The target was a PPC domain-containing protein from Pseudomonas.

Target sequence: MNAHFAERSGVRTFIHGGPSLTPRLLDLEVPGGEEIRIVLPLGSNVGASLLKVLEGRRFASAVGRIVCGNAAYLSYHRMISTNKPERPYDYGQPVILDGHVTFISGAITVGRDAQGAPLLHGHAGFLDSDGEQHGGHLVLDTLIVGNEPMTISLCLFNHVAYQVQPDAETHFNLLHPVFQEVS

Starting minibinder sequence: RIYLFPLFDDVYLYVFEDDDDDTYSATLDDDDETSSVTVVKDDDDELFVFFPDDFLFFKLNGGGDSFLEYVKKLPDGTYRIIRSNGLRAREIR

Computed backbone of the complex, before any changes:
Amino acid sequence: MNAHFAERSGVRTFIHGGPSLTPRLLDLEVPGGEEIRIVLPLGSNVGASLLKVLEGRRFASAVGRIVCGNAAYLSYHRMISTNKPERPYDYGQPVILDGHVTFISGAITVGRDAQGAPLLHGHAGFLDSDGEQHGGHLVLDTLIVGNEPMTISLCLFNHVAYQVQPDAETHFNLLHPVFQEVS
Amino acid sequence: RIYLFPLFDDVYLYVFEDDDDDTYSATLDDDDETSSVTVVKDDDDELFVFFPDDFLFFKLNGGGDSFLEYVKKLPDGTYRIIRSNGLRAREIR
Repeated sequence: MNAHFAERSGVRTFIHGGPSLTPRLLDLEVPGGEEIRIVLPLGSNVGASLLKVLEGRRFASAVGRIVCGNAAYLSYHRMISTNKPERPYDYGQPVILDGHVTFISGAITVGRDAQGAPLLHGHAGFLDSDGEQHGGHLVLDTLIVGNEPMTISLCLFNHVAYQVQPDAETHFNLLHPVFQEVS
Repeated sequence: RIYLFPLFDDVYLYVFEDDDDDTYSATLDDDDETSSVTVVKDDDDELFVFFPDDFLFFKLNGGGDSFLEYVKKLPDGTYRIIRSNGLRAREIR
């Protein structure tokens, strides 16, 4: 057993391989931006549709949630344990759900990669067609709207950007919120 | 069992584990109020906590790009954005 799994009795807590960063929290207050609600029809690819809706809009970043709807297909990643002290957790192979999926909740972040191109990150919880619970990093460009339209609520920000940056504590490249001065 | 996750300021997330039937519930304890939240447990015992009426996401165990993504619209129309590189629970029972 790797010492990085010190609390495994029902609620798993992560101890990452890098140094503990301080401060533990980044805490920002930013002006509100445009709030939009998007209804995606049956059979839509959610990732592609969101990028198309956001095309031509002026914004630095966005956050949002899946309000309602279900999926006919999706894939997601979950963290699995490794035996590597420097990176005790990593993404496993994608899990594919090909069939009816009912969403419990979902969160979406729209950030930008190092080249400034939009990136969509999703995290969601859902039930598969057998009623079994799933959750993890949702691959939005594989998410297909099922037999009910999907409604997504987004807030577009001008004063904060979510930028991909290397993280010394986790050893992942993470989206970090960064204040933006608008001029 | 009861696990305490300090989020920020005086805001805490309490996660309650029922040892008999392997179920979980959670409450968010703010200075002014306590809220119940949706808890999803996957096959690897990861817990995800979702707040349906806010742009709020809290991931209790790893997976994805961060441990905490919290966005709340404030009464004056601004947004508070909290990001954490990981929260460490304390068992308090």

All structures and outcomes here were predicted by computer, and none was measured.

Step 1 made the substitutions D44->E and T78->N in the starting binder, and predicted affinity was higher. N78 kept the threonine's packing against target V30 and added packing and a hydrogen bond to target E29. E44 gave up a salt bridge to target R78, so N78 seemed the likelier contributor, although neither was tested alone. This design became the reference, the basis for further substitutions.

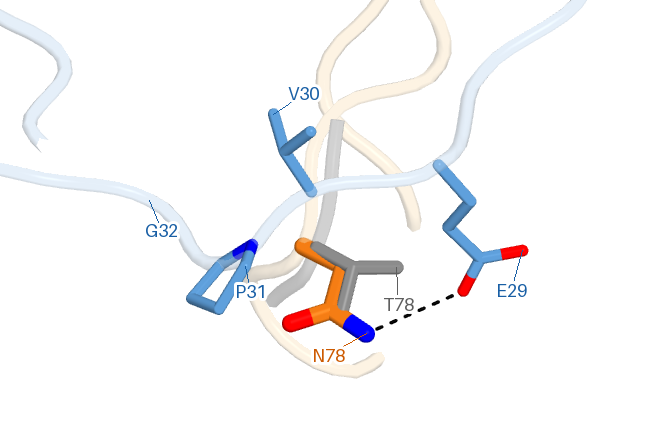
T78->N beside target E29, V30, P31 and G32, with the old side chain gray, the new one orange and target residues blue. Dashes in these pictures mark polar contacts in a single prediction; some don't hold up in repeat predictions, and the text doesn't count them.

Step 2 tried G62->A with R83->Q, and predicted affinity stayed about level. In a binder loop, A62 gained a backbone hydrogen bond to target Y89. Q83 reproduced the arginine's contacts with target L26, L175 and P177, suggesting that the positive charge was dispensable. The reference was unchanged.

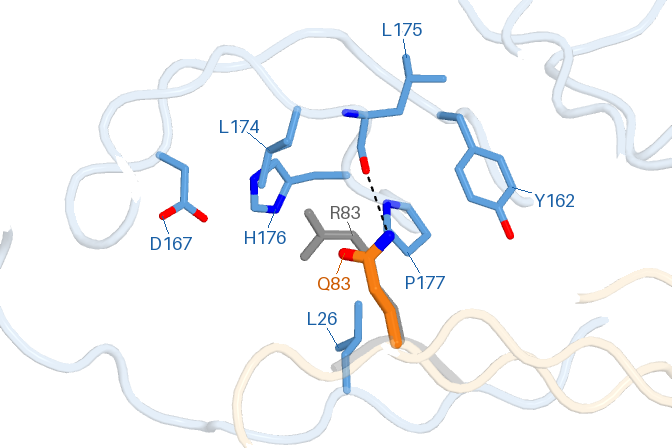
R83->Q among target residues including L26, L175 and P177.

With V49->F and R83->N in step 3, the modelled interface improved. The shorter N83 lost the hydrogen bond to target L175 but retained backbone pairing with L26 and packing on P177. Position 49 had no stable target contact before or after. Elsewhere, binder E44 and E46 settled against target I80 and M79, so the benefit may have been indirect. Both substitutions entered the reference.

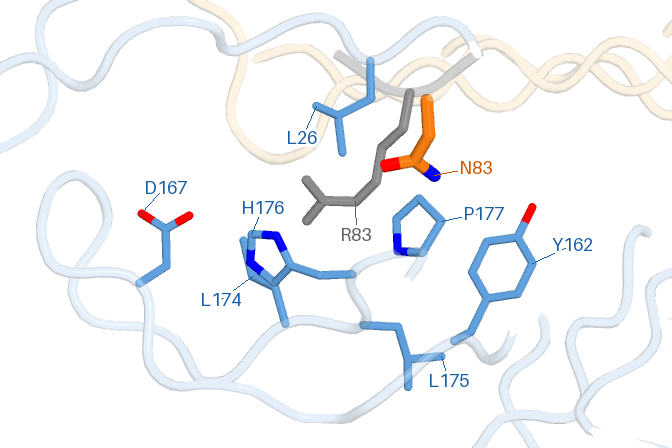
R83->N near target L26, Y162, L175 and P177.

Step 4 combined E69->F and E91->M, giving lower predicted affinity. Binder E69 had hydrogen-bonded to target T109 and Y162. Phenylalanine packed on target V63 and Y162 but had no polar group to replace those bonds, a plausible cost. M91 also lost the glutamate's faint contact with target G10 and R12. Neither was kept.

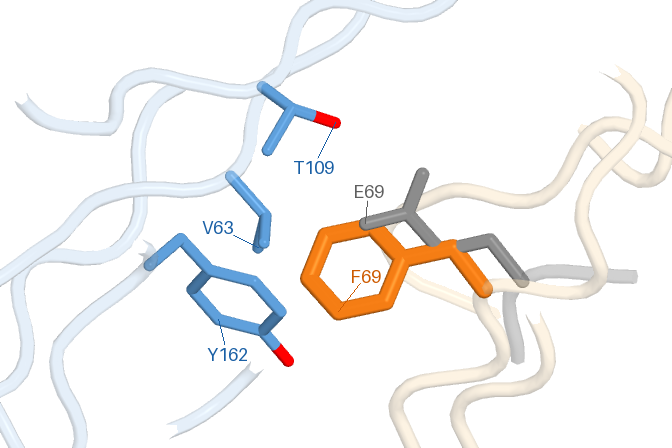
E69->F with target V63, T109 and Y162.

In step 5, K41->H and P52->D caused the modelled interface to deteriorate. Local contacts did not explain this: H41 preserved the backbone hydrogen bond to target Q133, and loop residue 52 still grazed target R65. Farther away, binder D65 lost its contacts with target F14 and H16. The reference stood.

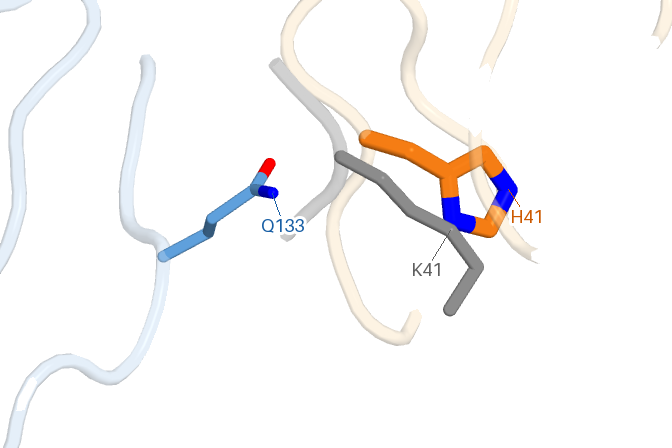
K41->H next to target Q133.

Step 6 paired K41->Y with E69->F, and predicted affinity was lower. Y41 lost the backbone hydrogen bond to target Q133, while F69 lay against target V63, T109 and Y162 without hydrogen bonding. This again hinted that position 69 needed a polar group, though phenylalanine was never tested alone. The pair was discarded.

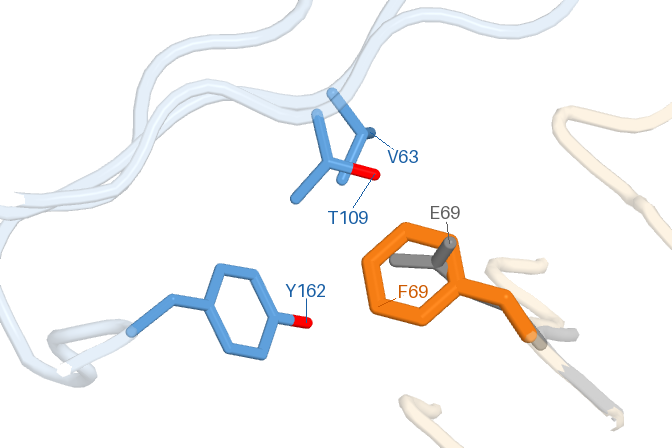
E69->F facing target V63, T109 and Y162.

After T38->I and V40->E in step 7, the modelled interface deteriorated sharply. The binder could no longer be placed reliably, so its new contacts were unknown. In the reference, V40 had nestled against target I104, G125 and Q133, whereas T38 only brushed I104. Pushing a charge into that largely nonpolar contact was a likely cause. Both substitutions were dropped.

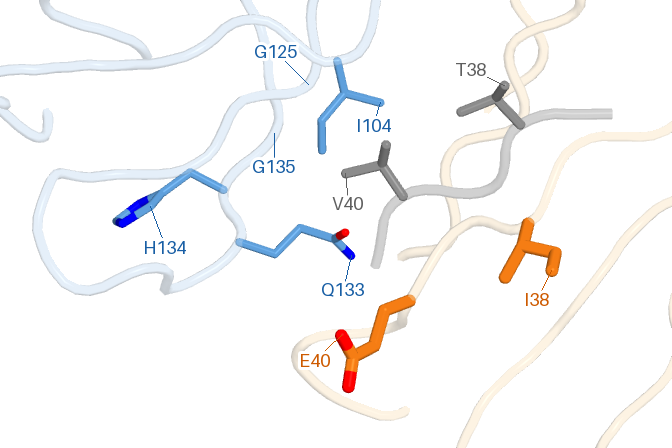
V40->E and T38->I, overlaid on the reference pose, near target I104, G125 and Q133.

Step 8 introduced D42->N and E69->K, and predicted affinity was much higher. Residue 42 exchanged packing on target R78 for a hydrogen bond to the backbone of target G135. K69 hydrogen-bonded to target T109 and packed on T109 and Y162, as suits a long side chain with a polar tip. Binder E44 also gained a salt bridge to target R78, and binder N85 paired with the backbone of target R24. The credit could not be divided, and both substitutions joined the reference.

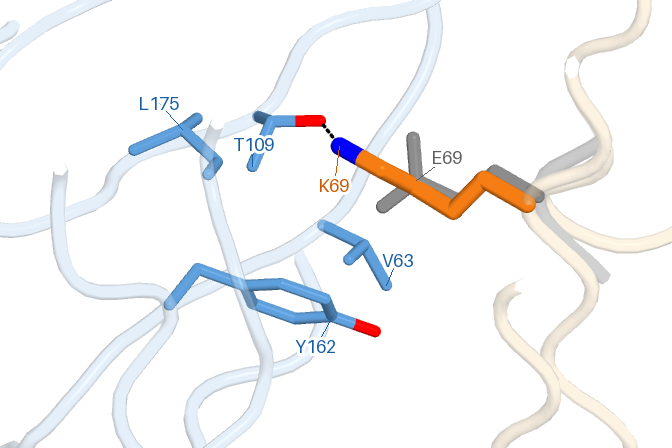
E69->K among target V63, T109, Y162 and L175.

F58->E and G86->F followed in step 9, with lower predicted affinity. Loop residue G86 had skimmed target R24, and its replacement packed on target F14 and H16. Position 58 made no lasting target contact either way, but binder P52 lost its backbone hydrogen bond to target R65. Losing an aromatic residue or a flexible glycine may have unsettled the binder itself. The reference was retained.

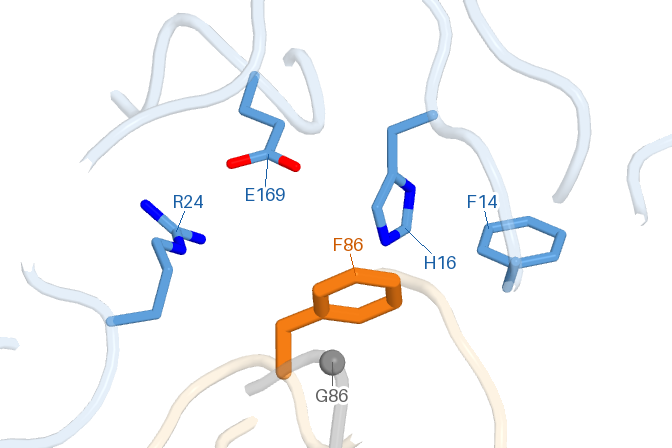
G86->F near target F14, H16, R24 and E169.

Step 10 brought together F51->S, L60->V and N85->I, and the modelled interface improved. I85 maintained backbone pairing with target R24 and now packed against it, consistent with isoleucine's preference for strands. S51 lightly touched target R65, V60 lost the leucine's contact with target Y89, and binder K59 gained a hydrogen bond to target Y91. All three were carried forward, their separate effects unresolved.

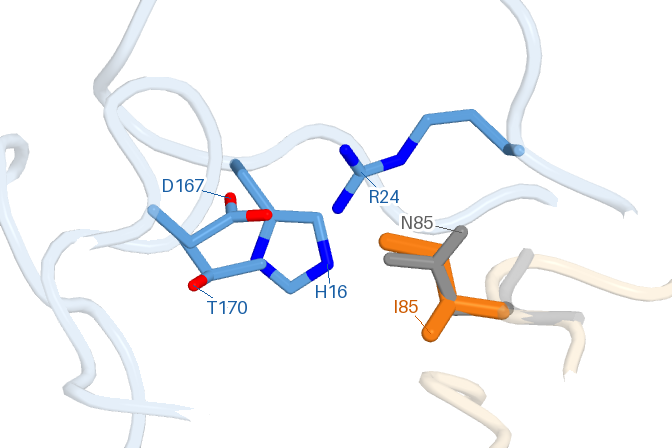
N85->I beside target H16, R24, D167 and T170.

When step 11 applied F58->E and G62->E, predicted affinity fell. Neither glutamate found a stable partner on the target. Nearby, binder F55, F57 and K59 lost their respective contacts with target V63, A107 and Y91, suggesting a disturbance of the strand carrying position 58. Neither substitution was adopted.

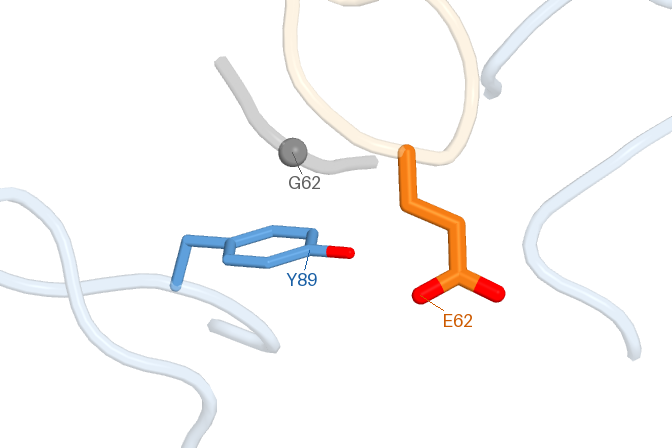
G62->E near target Y89.

Step 12 tested F50->D and Y79->F, and predicted affinity was far lower. F50 had covered target S105, G106, A107, H123 and A124. Aspartate left that patch for a salt bridge with target R65, and the binder shifted. F79 preserved the tyrosine's backbone pairing and packing but lost its hydrogen bond to target E35. Removing the ring at 50 probably mattered more, though this was not isolated. The reference stayed.

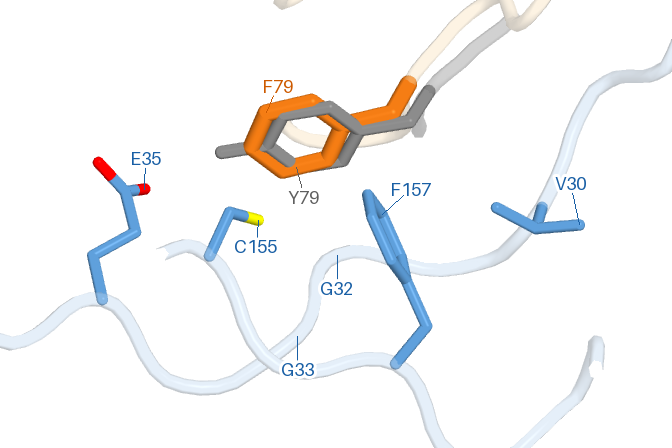
Y79->F among target residues including V30, E35, C155 and F157.

Under F50->Y and E91->F in step 13, the modelled interface deteriorated. Y50 stayed on its patch and hydrogen-bonded to the backbone of target A124, but no longer packed on H123. F91 gained contact with target R12, while binder F55 and V71 lost target V63 and F157. Accommodating the hydroxyl may have loosened the surrounding fit. Both were set aside.

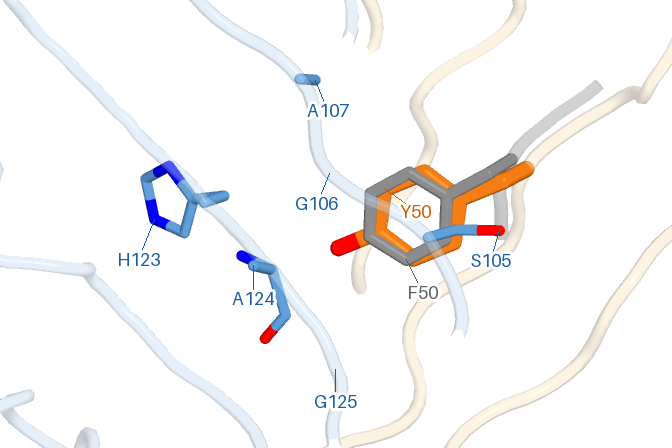
F50->Y against target S105 to A107 and H123 to G125.

Step 14 made N42->Q and A89->Q, which lowered predicted affinity. Q42 packed on target R78 and G135 but lacked the hydrogen bond to the G135 backbone, perhaps because its amide reached too far. Binder E44 lost its hold on target R78 and I80, and Q89 merely grazed target V11 to F14. The reference remained as before.

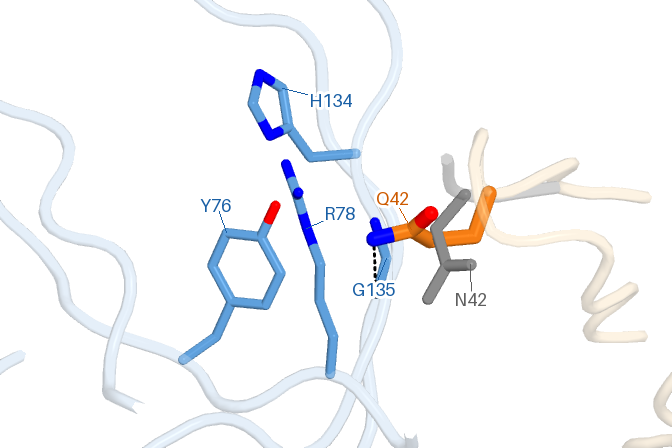
N42->Q with target Y76, R78, H134 and G135.

In step 15, with E46->R and F50->Y, the modelled interface deteriorated greatly. E46 had packed on target R78 and M79 and hydrogen-bonded to the M79 backbone. Neither R46 nor Y50 held any steady target contact, and binder E44 lost its salt bridge. Since tyrosine had stayed seated in step 13, repulsion between binder R46 and target R78 plausibly deepened the loss. The pair was rejected.

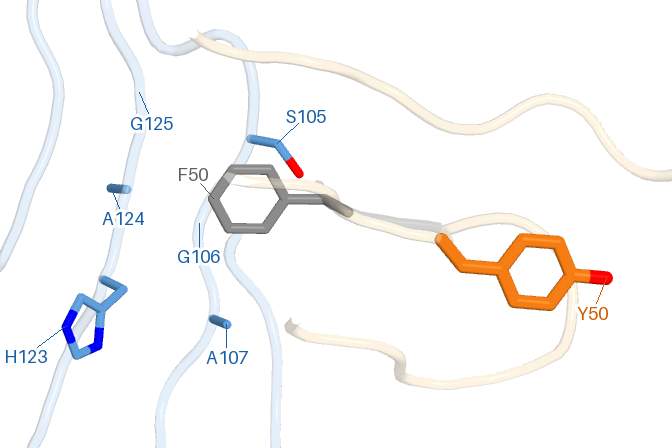
F50->Y shown with target S105 to A107 and H123 to G125.

The best design was therefore the reference from step 10, carrying D42->N, D44->E, V49->F, F51->S, L60->V, E69->K, T78->N, R83->N and N85->I. Its predicted affinity was much higher than that of the starting binder, and its interface was modelled with confidence.

Final sequence: RIYLFPLFDDVYLYVFEDDDDDTYSATLDDDDETSSVTVVKNDEDELFFFSPDDFLFFKVNGGGDSFLKYVKKLPDGNYRIINSIGLRAREIR

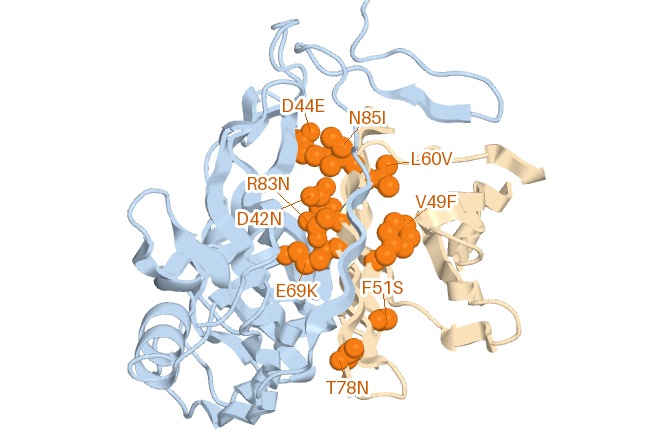
The whole final complex, with the target pale blue, the binder pale orange and side chains that differ from the start as orange spheres.

Overall, the predictions favored a binder strand whose backbone paired with target V30, L28, L26 and R24 through Y79, I81, N83 and I85, with the amide of N78 reaching target E29. Nonpolar packing came from binder V40 near target I104, F50 and F57 around target A107 and H123, and F55 and Y79 near target C155. Among polar groups, the predictions favored acidic binder residues at 43, 44 and 46 around target R78, a short amide at 42 for the backbone of target G135, and lysine at 69 against target T109 and Y162.

Because substitutions were always made together, the choices to avoid were inferences: a charge at binder position 40, aspartate or tyrosine at 50, arginine at 46, glutamate at 58, and aromatic rings at 41 or 69. Designs that added a peripheral contact while giving up central packing or hydrogen bonds tended to have lower predicted affinity.